The target is the manganese transport regulator from Archaea.

Target sequence: MNEKEQYLKTIYDLTSSGEETTTTKQVSENLNVSNASASEAVQKLEEDKLVCRVPYKGFTLSPPGKKLGKELREKNQKLEKLFRKAEVEDPEEEAERVENHISSEVVEKLLSKLD

Starting nanobody, numbered sequentially along the chain: QVQLVESGGALVQPGGSLRLSCAASGFTVRISRMRWYRQAPGKEREWVAGISSLGGDTKYEDSVKGRFTISRDDARNTVYLQMNSLKPEDTAVYYCAKVYRGARFGEIIYWGQGTQVTVSS

Co-folded model of the target and the binder:
């Protein structure tokens, strides 16, 4: 699993596409990881300039973080749509299973073949 | 800390209706996969209904389809199960669940304590 991408996608969701803030506690709870692991991951994202601290409120996505988060969420949604069209039993689970191993371009091409 | 507290279970007559609530804390329902399960005495816990993250798509086990409705209130961080046309075979402890994708691509499920639904004729 690409840990960085999973954190970034979760932060994108928690911050409502970077429009609000979130906290390390909310991240750890929603990903079911320790506070220490979440803190370390958020620090690495900050070092990569993908998140910004917001005094007294926690952190949110930087402009590059918003861009990457959006791309990851959109790929997930397109995969979910693809699997729904194919009548897969659990499209959300299958999308999470494959999303880090397929490019957005391939997903878009596959979707265009189904309508 | 993830907590799920089910409520609303009661004794009802066949054909009656009941609404179960699942108050969640320690995570955000809107971005989570949420499900209802039930366990009748002496039987395995079985899936009843699910609601997807964000988009809110719903899915139901065949025996409850058309009678039960799962929904959520994102502002209250709460999930519901509306149960109509109840039958004695619906008698069970009903559990709310939060579902993760866990290690080795398996599911990890967090359970509430459950609420008893009894449909007696």
């Amino acid at each position: 699993m690409n840990e960085k991408e999973q954190y970034l996608k979760t932060i994108y969701d928690l911050t409502s596409s970077g429009e609000e803030t979130t906290t390390t506690k909310q991240v750890s709870e929603n990903l079911n990881v320790s506070n220490a692991s979440a803190s370390e991951a958020v620090q690495k994202l900050e070092e990569d300039k993908l998140v910004c601290r917001v005094p007294y409120k926690g952190f949110t996505l930087s402009p590059p973080g918003k861009k990457l988060g959006k791309e990851l969420r959109e790929k997930n949604q397109k995969l979910e749509k693809l699997f729904r069209k194919a009548e897969v039993e659990d499209p959300e689970e299958e999308a999470e299973r494959v999303e880090n191993h397929i490019s957005s371009e391939v997903v878009e091409k596959l979707l265009s073949k189904l309508d | 800390q993830v907590q799920l507290v089910e409520s609303g279970g009661a004794l009802v007559q066949p054909g009656g209706s009941l609404r179960l609530s699942c108050a969640a804390s320690g995570f955000t329902v809107r971005i989570s996969r949420m499900r209802w399960y039930r366990q009748a005495p002496g039987k395995e816990r079985e899936w009843v209904a699910g609601i997807s993250s964000l988009g809110g798509d719903t899915k139901y086990e065949d025996s409850v389809k058309g009678r039960f409705t799962i929904s959520r209130d994102d502002a209250r961080n709460t999930v519901y199960l509306q149960m109509n046309s109840l039958k004695p075979e619906d008698t069970a402890v009903y559990y709310c669940a939060k579902v993760y994708r866990g290690a080795r691509f398996g599911e990890i499920i967090y359970w509430g304590q459950g609420t008893q639904v009894t449909v007696s004729s």

All structures and effects on binding described here are computed, and it would take experiments to confirm them.

What happens with I31W, which puts a large aromatic side chain into the binder's CDR1 loop?

Result: The replacement is computed to be strongly unfavorable, so the starting nanobody remains the working design. Binder Ile31 rests against target Asp13, Leu14 and Asn30, whereas the tryptophan candidate cannot be placed reliably on the target. The indole ring is probably too bulky for a site that accommodates a compact, branched side chain.

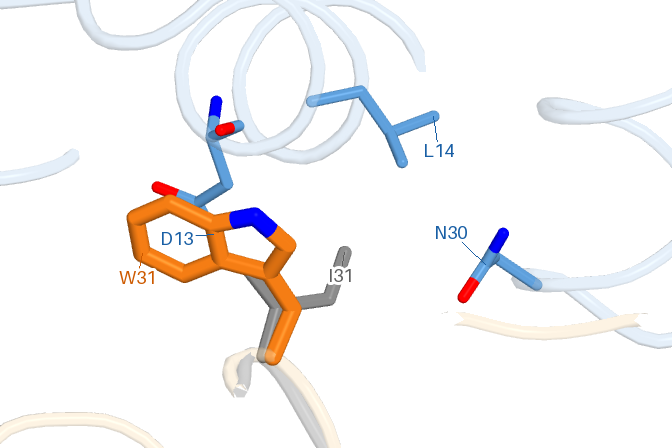
I31W overlaid on the earlier pose, with the old side chain in gray, the new one in orange, and target Asp13, Leu14 and Asn30 in blue. Each close-up shows one of several predicted models, with close polar atoms joined by dashes; only those that persist from model to model count as bonds in the text.

How does the binder respond to Y100S, which trades a CDR3 ring for a small polar group?

Result: The computed effect is neutral, and Tyr100 stays. This binder tyrosine hydrogen-bonds to the backbone of target Glu29 and lies against Leu31 and Asn32, while serine makes no lasting contact. The contacts do not explain why that loss costs so little.

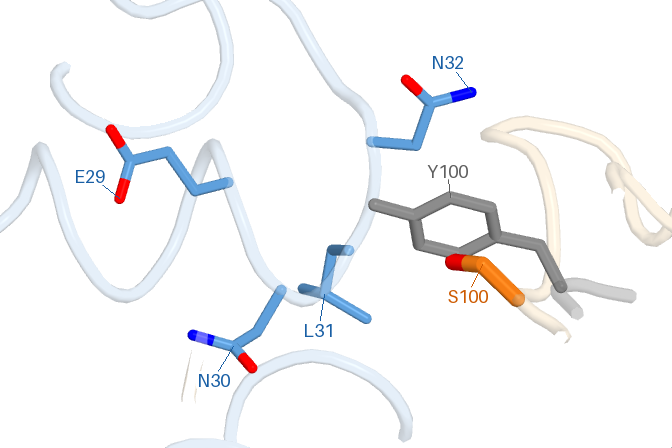
Y100S beside target Glu29, Asn30, Leu31 and Asn32.

What does a positive charge in CDR3 do when introduced by I108R?

Result: Essentially no change is predicted, and the working design keeps Ile108. The isoleucine only grazes target Asn32, and arginine finds no steady partner. Elsewhere, binder Glu107 is no longer near the like charge of target Asp90, but binder Tyr110 stops packing against Asn32. These shifts may offset each other.

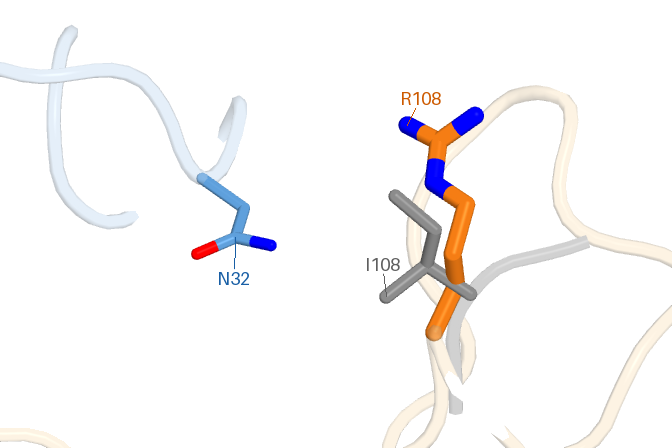
I108R near target Asn32.

How does S52W fare, turning a small CDR2 residue into a large one?

Result: This candidate is computed to be unfavorable and is set aside. Binder Ser52 sits just within reach of target Glu92, and with tryptophan there the complex has no dependable modelled arrangement. A lightly engaged position may still lack room for a broad, rigid ring.

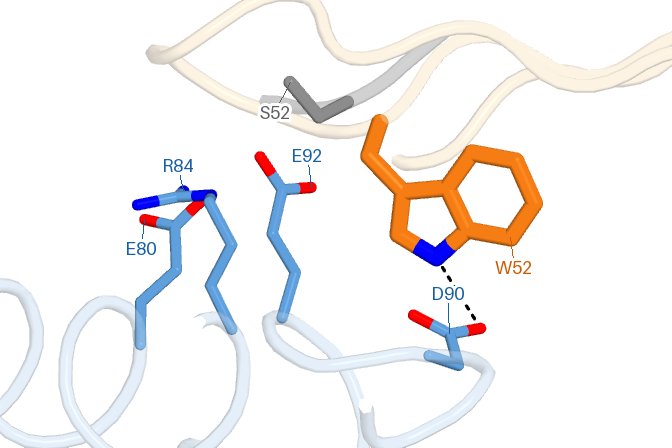
S52W with target Glu80, Arg84, Asp90 and Glu92.

What if CDR1 takes I31M, exchanging one hydrophobic side chain for another?

Result: Methionine is computed to be unfavorable, and Ile31 is retained. The binder's fit against target Asp13, Leu14 and Asn30 gives way to an uncertain placement. Methionine is close to isoleucine in volume but unbranched and more flexible, which suggests that shape matters here along with hydrophobicity.

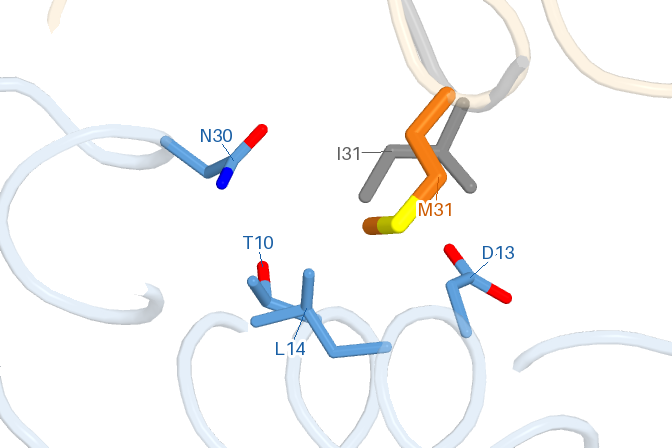
I31M among target Thr10, Asp13, Leu14 and Asn30.

What comes of lengthening an acidic CDR2 side chain with D57E?

Result: The candidate is computed to be on a par with the working design and is not adopted. Both aspartate and glutamate form a salt bridge with target Arg84, so the extra reach seems to add nothing. A backbone hydrogen bond from binder Gln1 to target Glu29 disappears without evident cost.

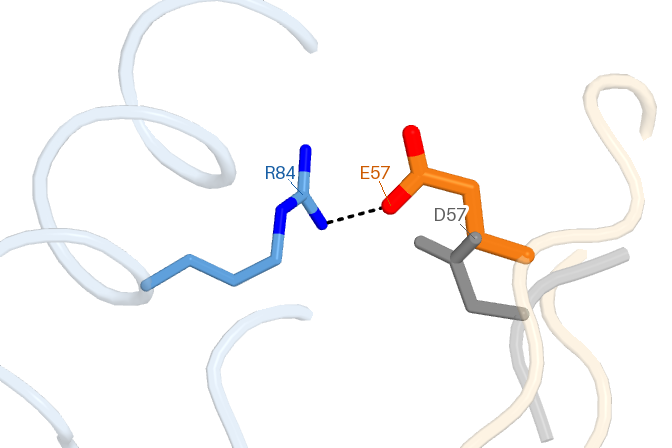
D57E alongside target Arg84.

How does A103L, a larger hydrophobic side chain in CDR3, affect the design?

Result: The replacement is computed to be favorable and enters the working design. Binder Ala103 has no consistent contact, but leucine reaches target Glu3, Gln6 and Tyr7 on a helix, and Val33 on a loop. It plausibly buries nonpolar surface that alanine leaves exposed, including the carbon portions of the polar side chains. Meanwhile, binder Tyr100 gains a hydrogen bond to target Asn32, and binder Arg33 loses its salt bridge to target Asp90.

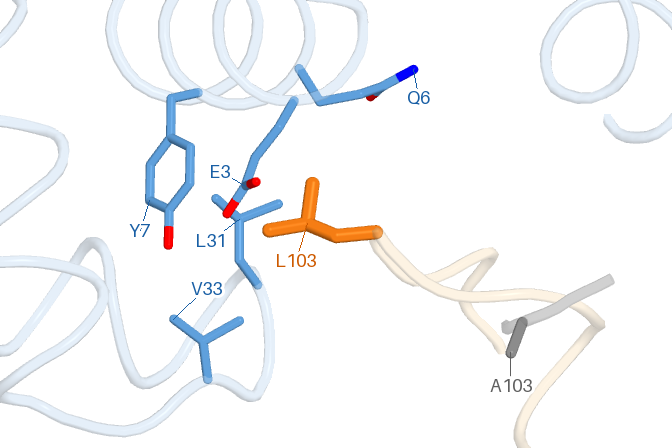
A103L, with the earlier binder overlaid on the new pose, beside target Glu3, Gln6, Tyr7, Leu31 and Val33.

With Leu103 in place, what does the smaller, more polar residue of L54T do in CDR2?

Result: The prediction hardly moves, so Leu54 remains. Leucine and threonine both lean against target Arg73. Arginine offers a stretch of hydrocarbon below its charged tip, and either binder residue may be able to use it.

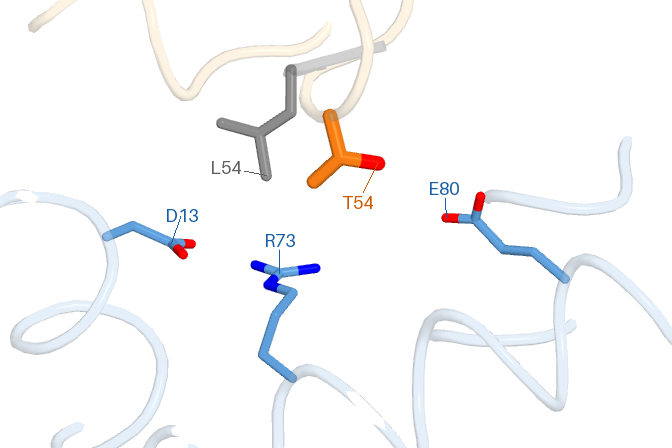
L54T with target Asp13, Arg73 and Glu80.

What is the effect of S52R, which gives CDR2 a long, positively charged side chain?

Result: It is computed to be neutral, and Ser52 is kept. In place of serine's glancing contact with target Glu92, arginine forms a salt bridge with target Glu80, and binder Leu54 picks up packing against target Asp13. Flexibility may let arginine fit where tryptophan seemingly cannot, while the cost of stripping water from the charges could cancel the benefit of pairing them.

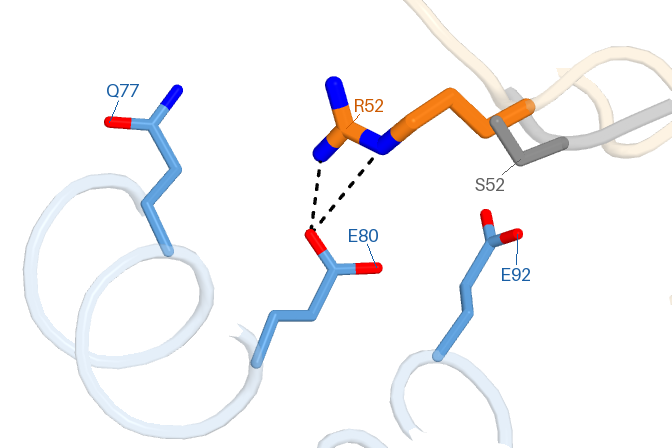
S52R near target Gln77, Glu80 and Glu92.

How does the neighboring CDR2 position respond to S53W?

Result: The computed outcome is unfavorable, leaving the working design as it is. Binder Ser53 hydrogen-bonds to target Glu92 through both its backbone and its side chain, and no trustworthy pose emerges with tryptophan. Losing the hydroxyl, crowding the loop away from the target, or both could be responsible.

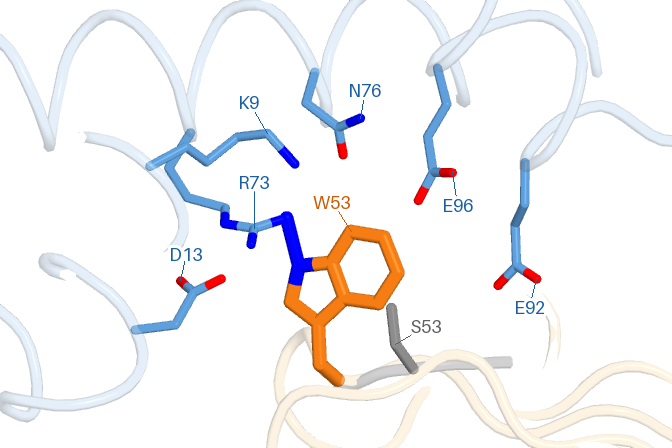
S53W amid target Lys9, Asp13, Arg73, Asn76, Glu92 and Glu96.

What follows from I31N, which places a polar amide in CDR1?

Result: Asparagine is computed to be highly unfavorable and is not carried forward. Binder Ile31 nestles against target Asp13, Leu14 and Asn30, but this candidate has no well-defined position on the target. Asparagine is smaller than isoleucine, so the likely problem is the loss of nonpolar surface next to Leu14.

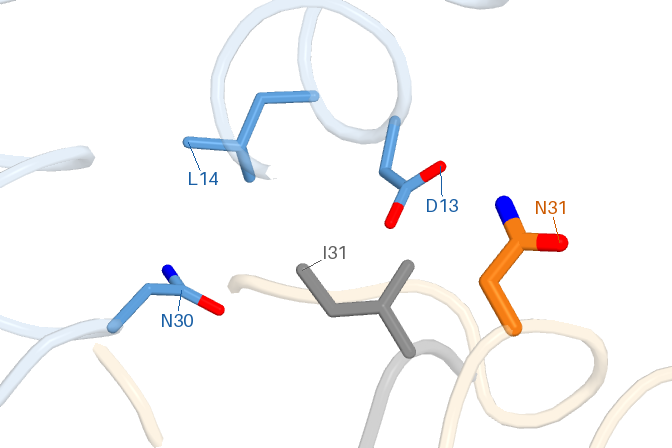
I31N beside target Asp13, Leu14 and Asn30.

Where does T28H, an imidazole ring earlier in CDR1, leave the design?

Result: The change is computed to be unfavorable, and Thr28 stays. The backbone of this binder threonine hydrogen-bonds to target Asn30, whereas histidine only brushes target Leu14, Gln26 and Asn30. The larger side chain may nudge the backbone out of bonding position. Binder Arg33 regains its salt bridge with target Asp90, but the candidate still falls short.

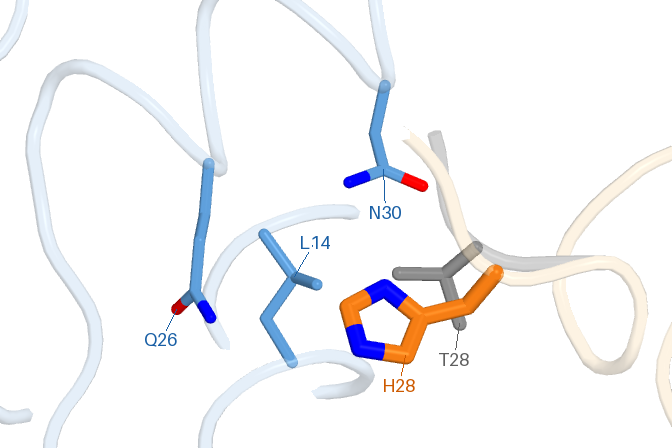
T28H with target Leu14, Gln26 and Asn30.

What does the same ring do further along CDR1, in I31H?

Result: A large unfavorable effect is computed, and the working design holds on to Ile31. Isoleucine's packing against target Asp13, Leu14 and Asn30 is replaced by a pose too uncertain to interpret. Taken with tryptophan, methionine and asparagine, histidine points to a site that prefers a compact, branched hydrocarbon.

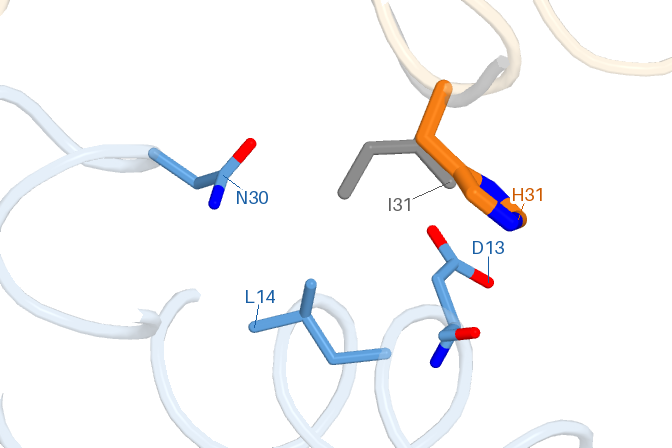
I31H superimposed on the earlier pose, with target Asp13, Leu14 and Asn30.

How does Y110S play out, removing an aromatic ring at the end of CDR3?

Result: The two designs are computed to be about level, and Tyr110 is retained. Tyrosine both touches and hydrogen-bonds to target Asn32, while serine has no persistent contact. Gains elsewhere may compensate, since binder Ser52 settles against target Glu92 and binder Lys98 hydrogen-bonds to the backbone of target Asn30.

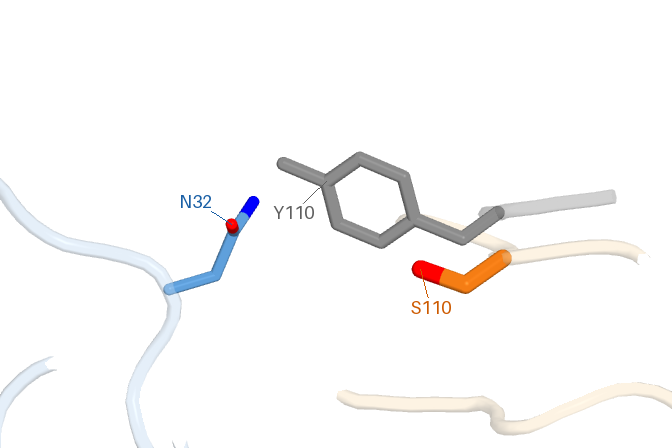
Y110S near target Asn32.

What happens when E107P exchanges an acidic CDR3 residue for proline?

Result: Proline is computed to be favorable and joins Leu103 in the working design. Binder Glu107 holds a negative charge close to that of target Glu93, whereas Pro107 packs against the same residue without one. Relief of repulsion is a reasonable explanation. Proline also restricts the backbone and might steady the loop, but this candidate cannot separate the two effects.

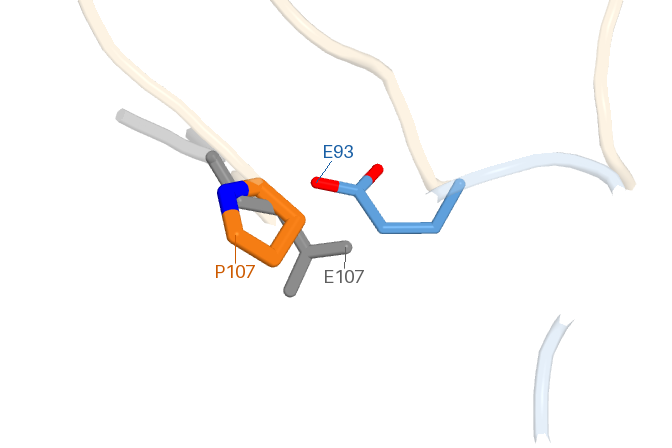
E107P alongside target Glu93.

What does Y100F do, keeping the CDR3 ring but deleting its hydroxyl?

Result: This is computed to be a favorable replacement, and the working design now carries Phe100 too. Tyrosine hydrogen-bonds to target Asn32 and rests against it. Phenylalanine gives up that bond and lies across both Leu31 and Asn32 of the target, while binder Thr28 adds a hydrogen bond to target Asn30. With no hydroxyl to satisfy, the ring may sit more comfortably against the leucine.

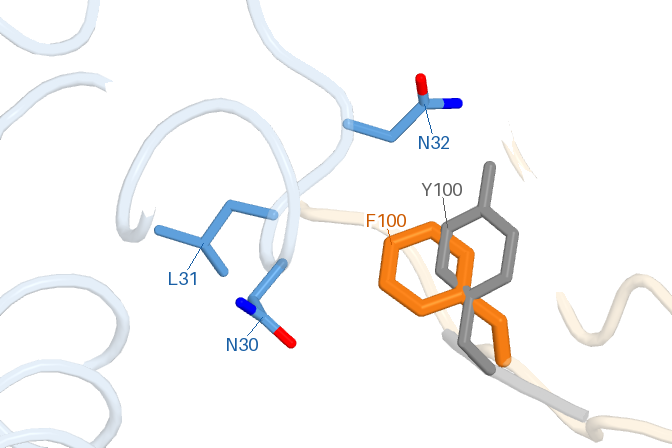
Y100F with target Asn30, Leu31 and Asn32.

How does the design take S32N, a somewhat longer polar side chain in CDR1?

Result: The candidate is computed to be unfavorable, so Ser32 remains. This binder serine scarcely meets target Asn30, and asparagine forms a hydrogen bond with it. The contacts alone do not account for the outcome, and they show that an added hydrogen bond need not improve a design.

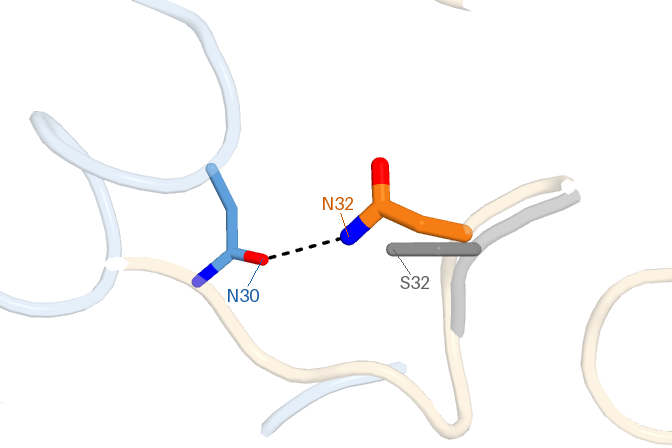
S32N next to target Asn30.

What is the consequence of F100A, which trims the CDR3 side chain to a methyl group?

Result: Alanine is computed to be strongly unfavorable, and Phe100 stays. The ring's packing against target Leu31 and Asn32 vanishes, with no stable contact in its place. Lost packing cannot be the whole explanation, because Y100S is neutral in the starting nanobody. The ring may matter more once Leu103 and Pro107 are present, or serine and alanine may affect the loop differently.

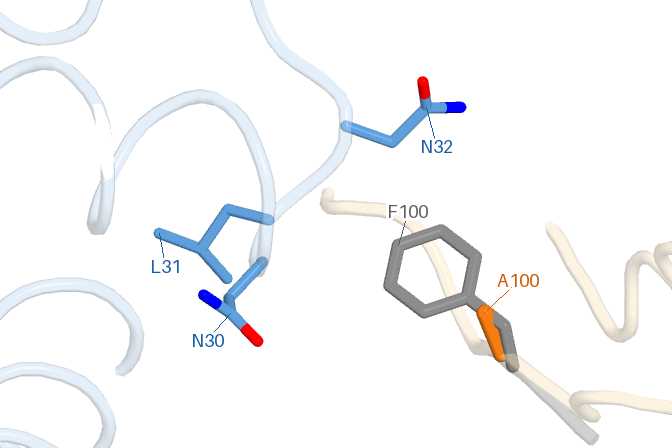
F100A beside target Asn30, Leu31 and Asn32.

The best design overall carries Y100F/A103L/E107P and is computed to be far more favorable than the starting nanobody, with a confidently predicted interface.

Final sequence: QVQLVESGGALVQPGGSLRLSCAASGFTVRISRMRWYRQAPGKEREWVAGISSLGGDTKYEDSVKGRFTISRDDARNTVYLQMNSLKPEDTAVYYCAKVFRGLRFGPIIYWGQGTQVTVSS

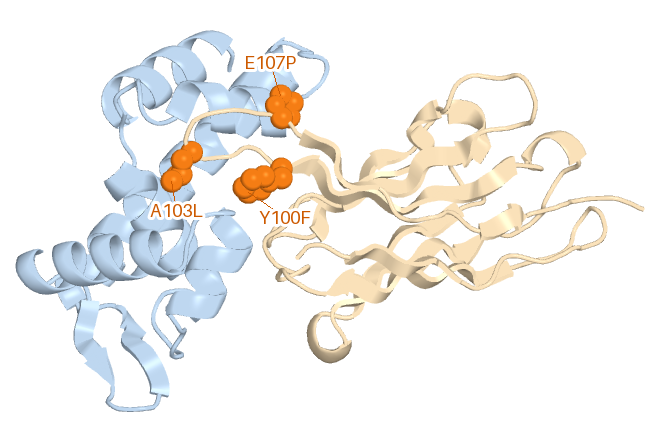
The whole final complex, with the target in pale blue, the binder in pale orange and the Y100F/A103L/E107P side chains as orange spheres.

Against this target, the predictions favor well-fitted nonpolar side chains set among polar contacts. Binder position 31 does best with isoleucine against target Asp13, Leu14 and Asn30. In CDR3, the preferred residues are leucine at 103, reaching target Glu3, Gln6, Tyr7 and Val33; phenylalanine at 100, covering target Leu31 and Asn32; and uncharged proline at 107, beside target Glu93.

The predictions also favor keeping small residues at binder Thr28 and Ser53, which hydrogen-bond to target Asn30 and Glu92, respectively. Binder arginines meet the target's acidic residues in the final model, pairing Arg33 with Glu93 and Glu96, Arg35 with Asp90, Arg101 with Glu93, and Arg104 with Glu3, although no candidate tests their importance. Binder positions 54, 57, 108 and 110 each tolerate the replacement tried there, with no gain.

The changes to avoid in the binder, by these predictions, are replacing Ile31, putting bulky rings at 28, 52 or 53, introducing asparagine at 32, shrinking Phe100 to alanine, and returning a negative charge to 107, next to target Glu93.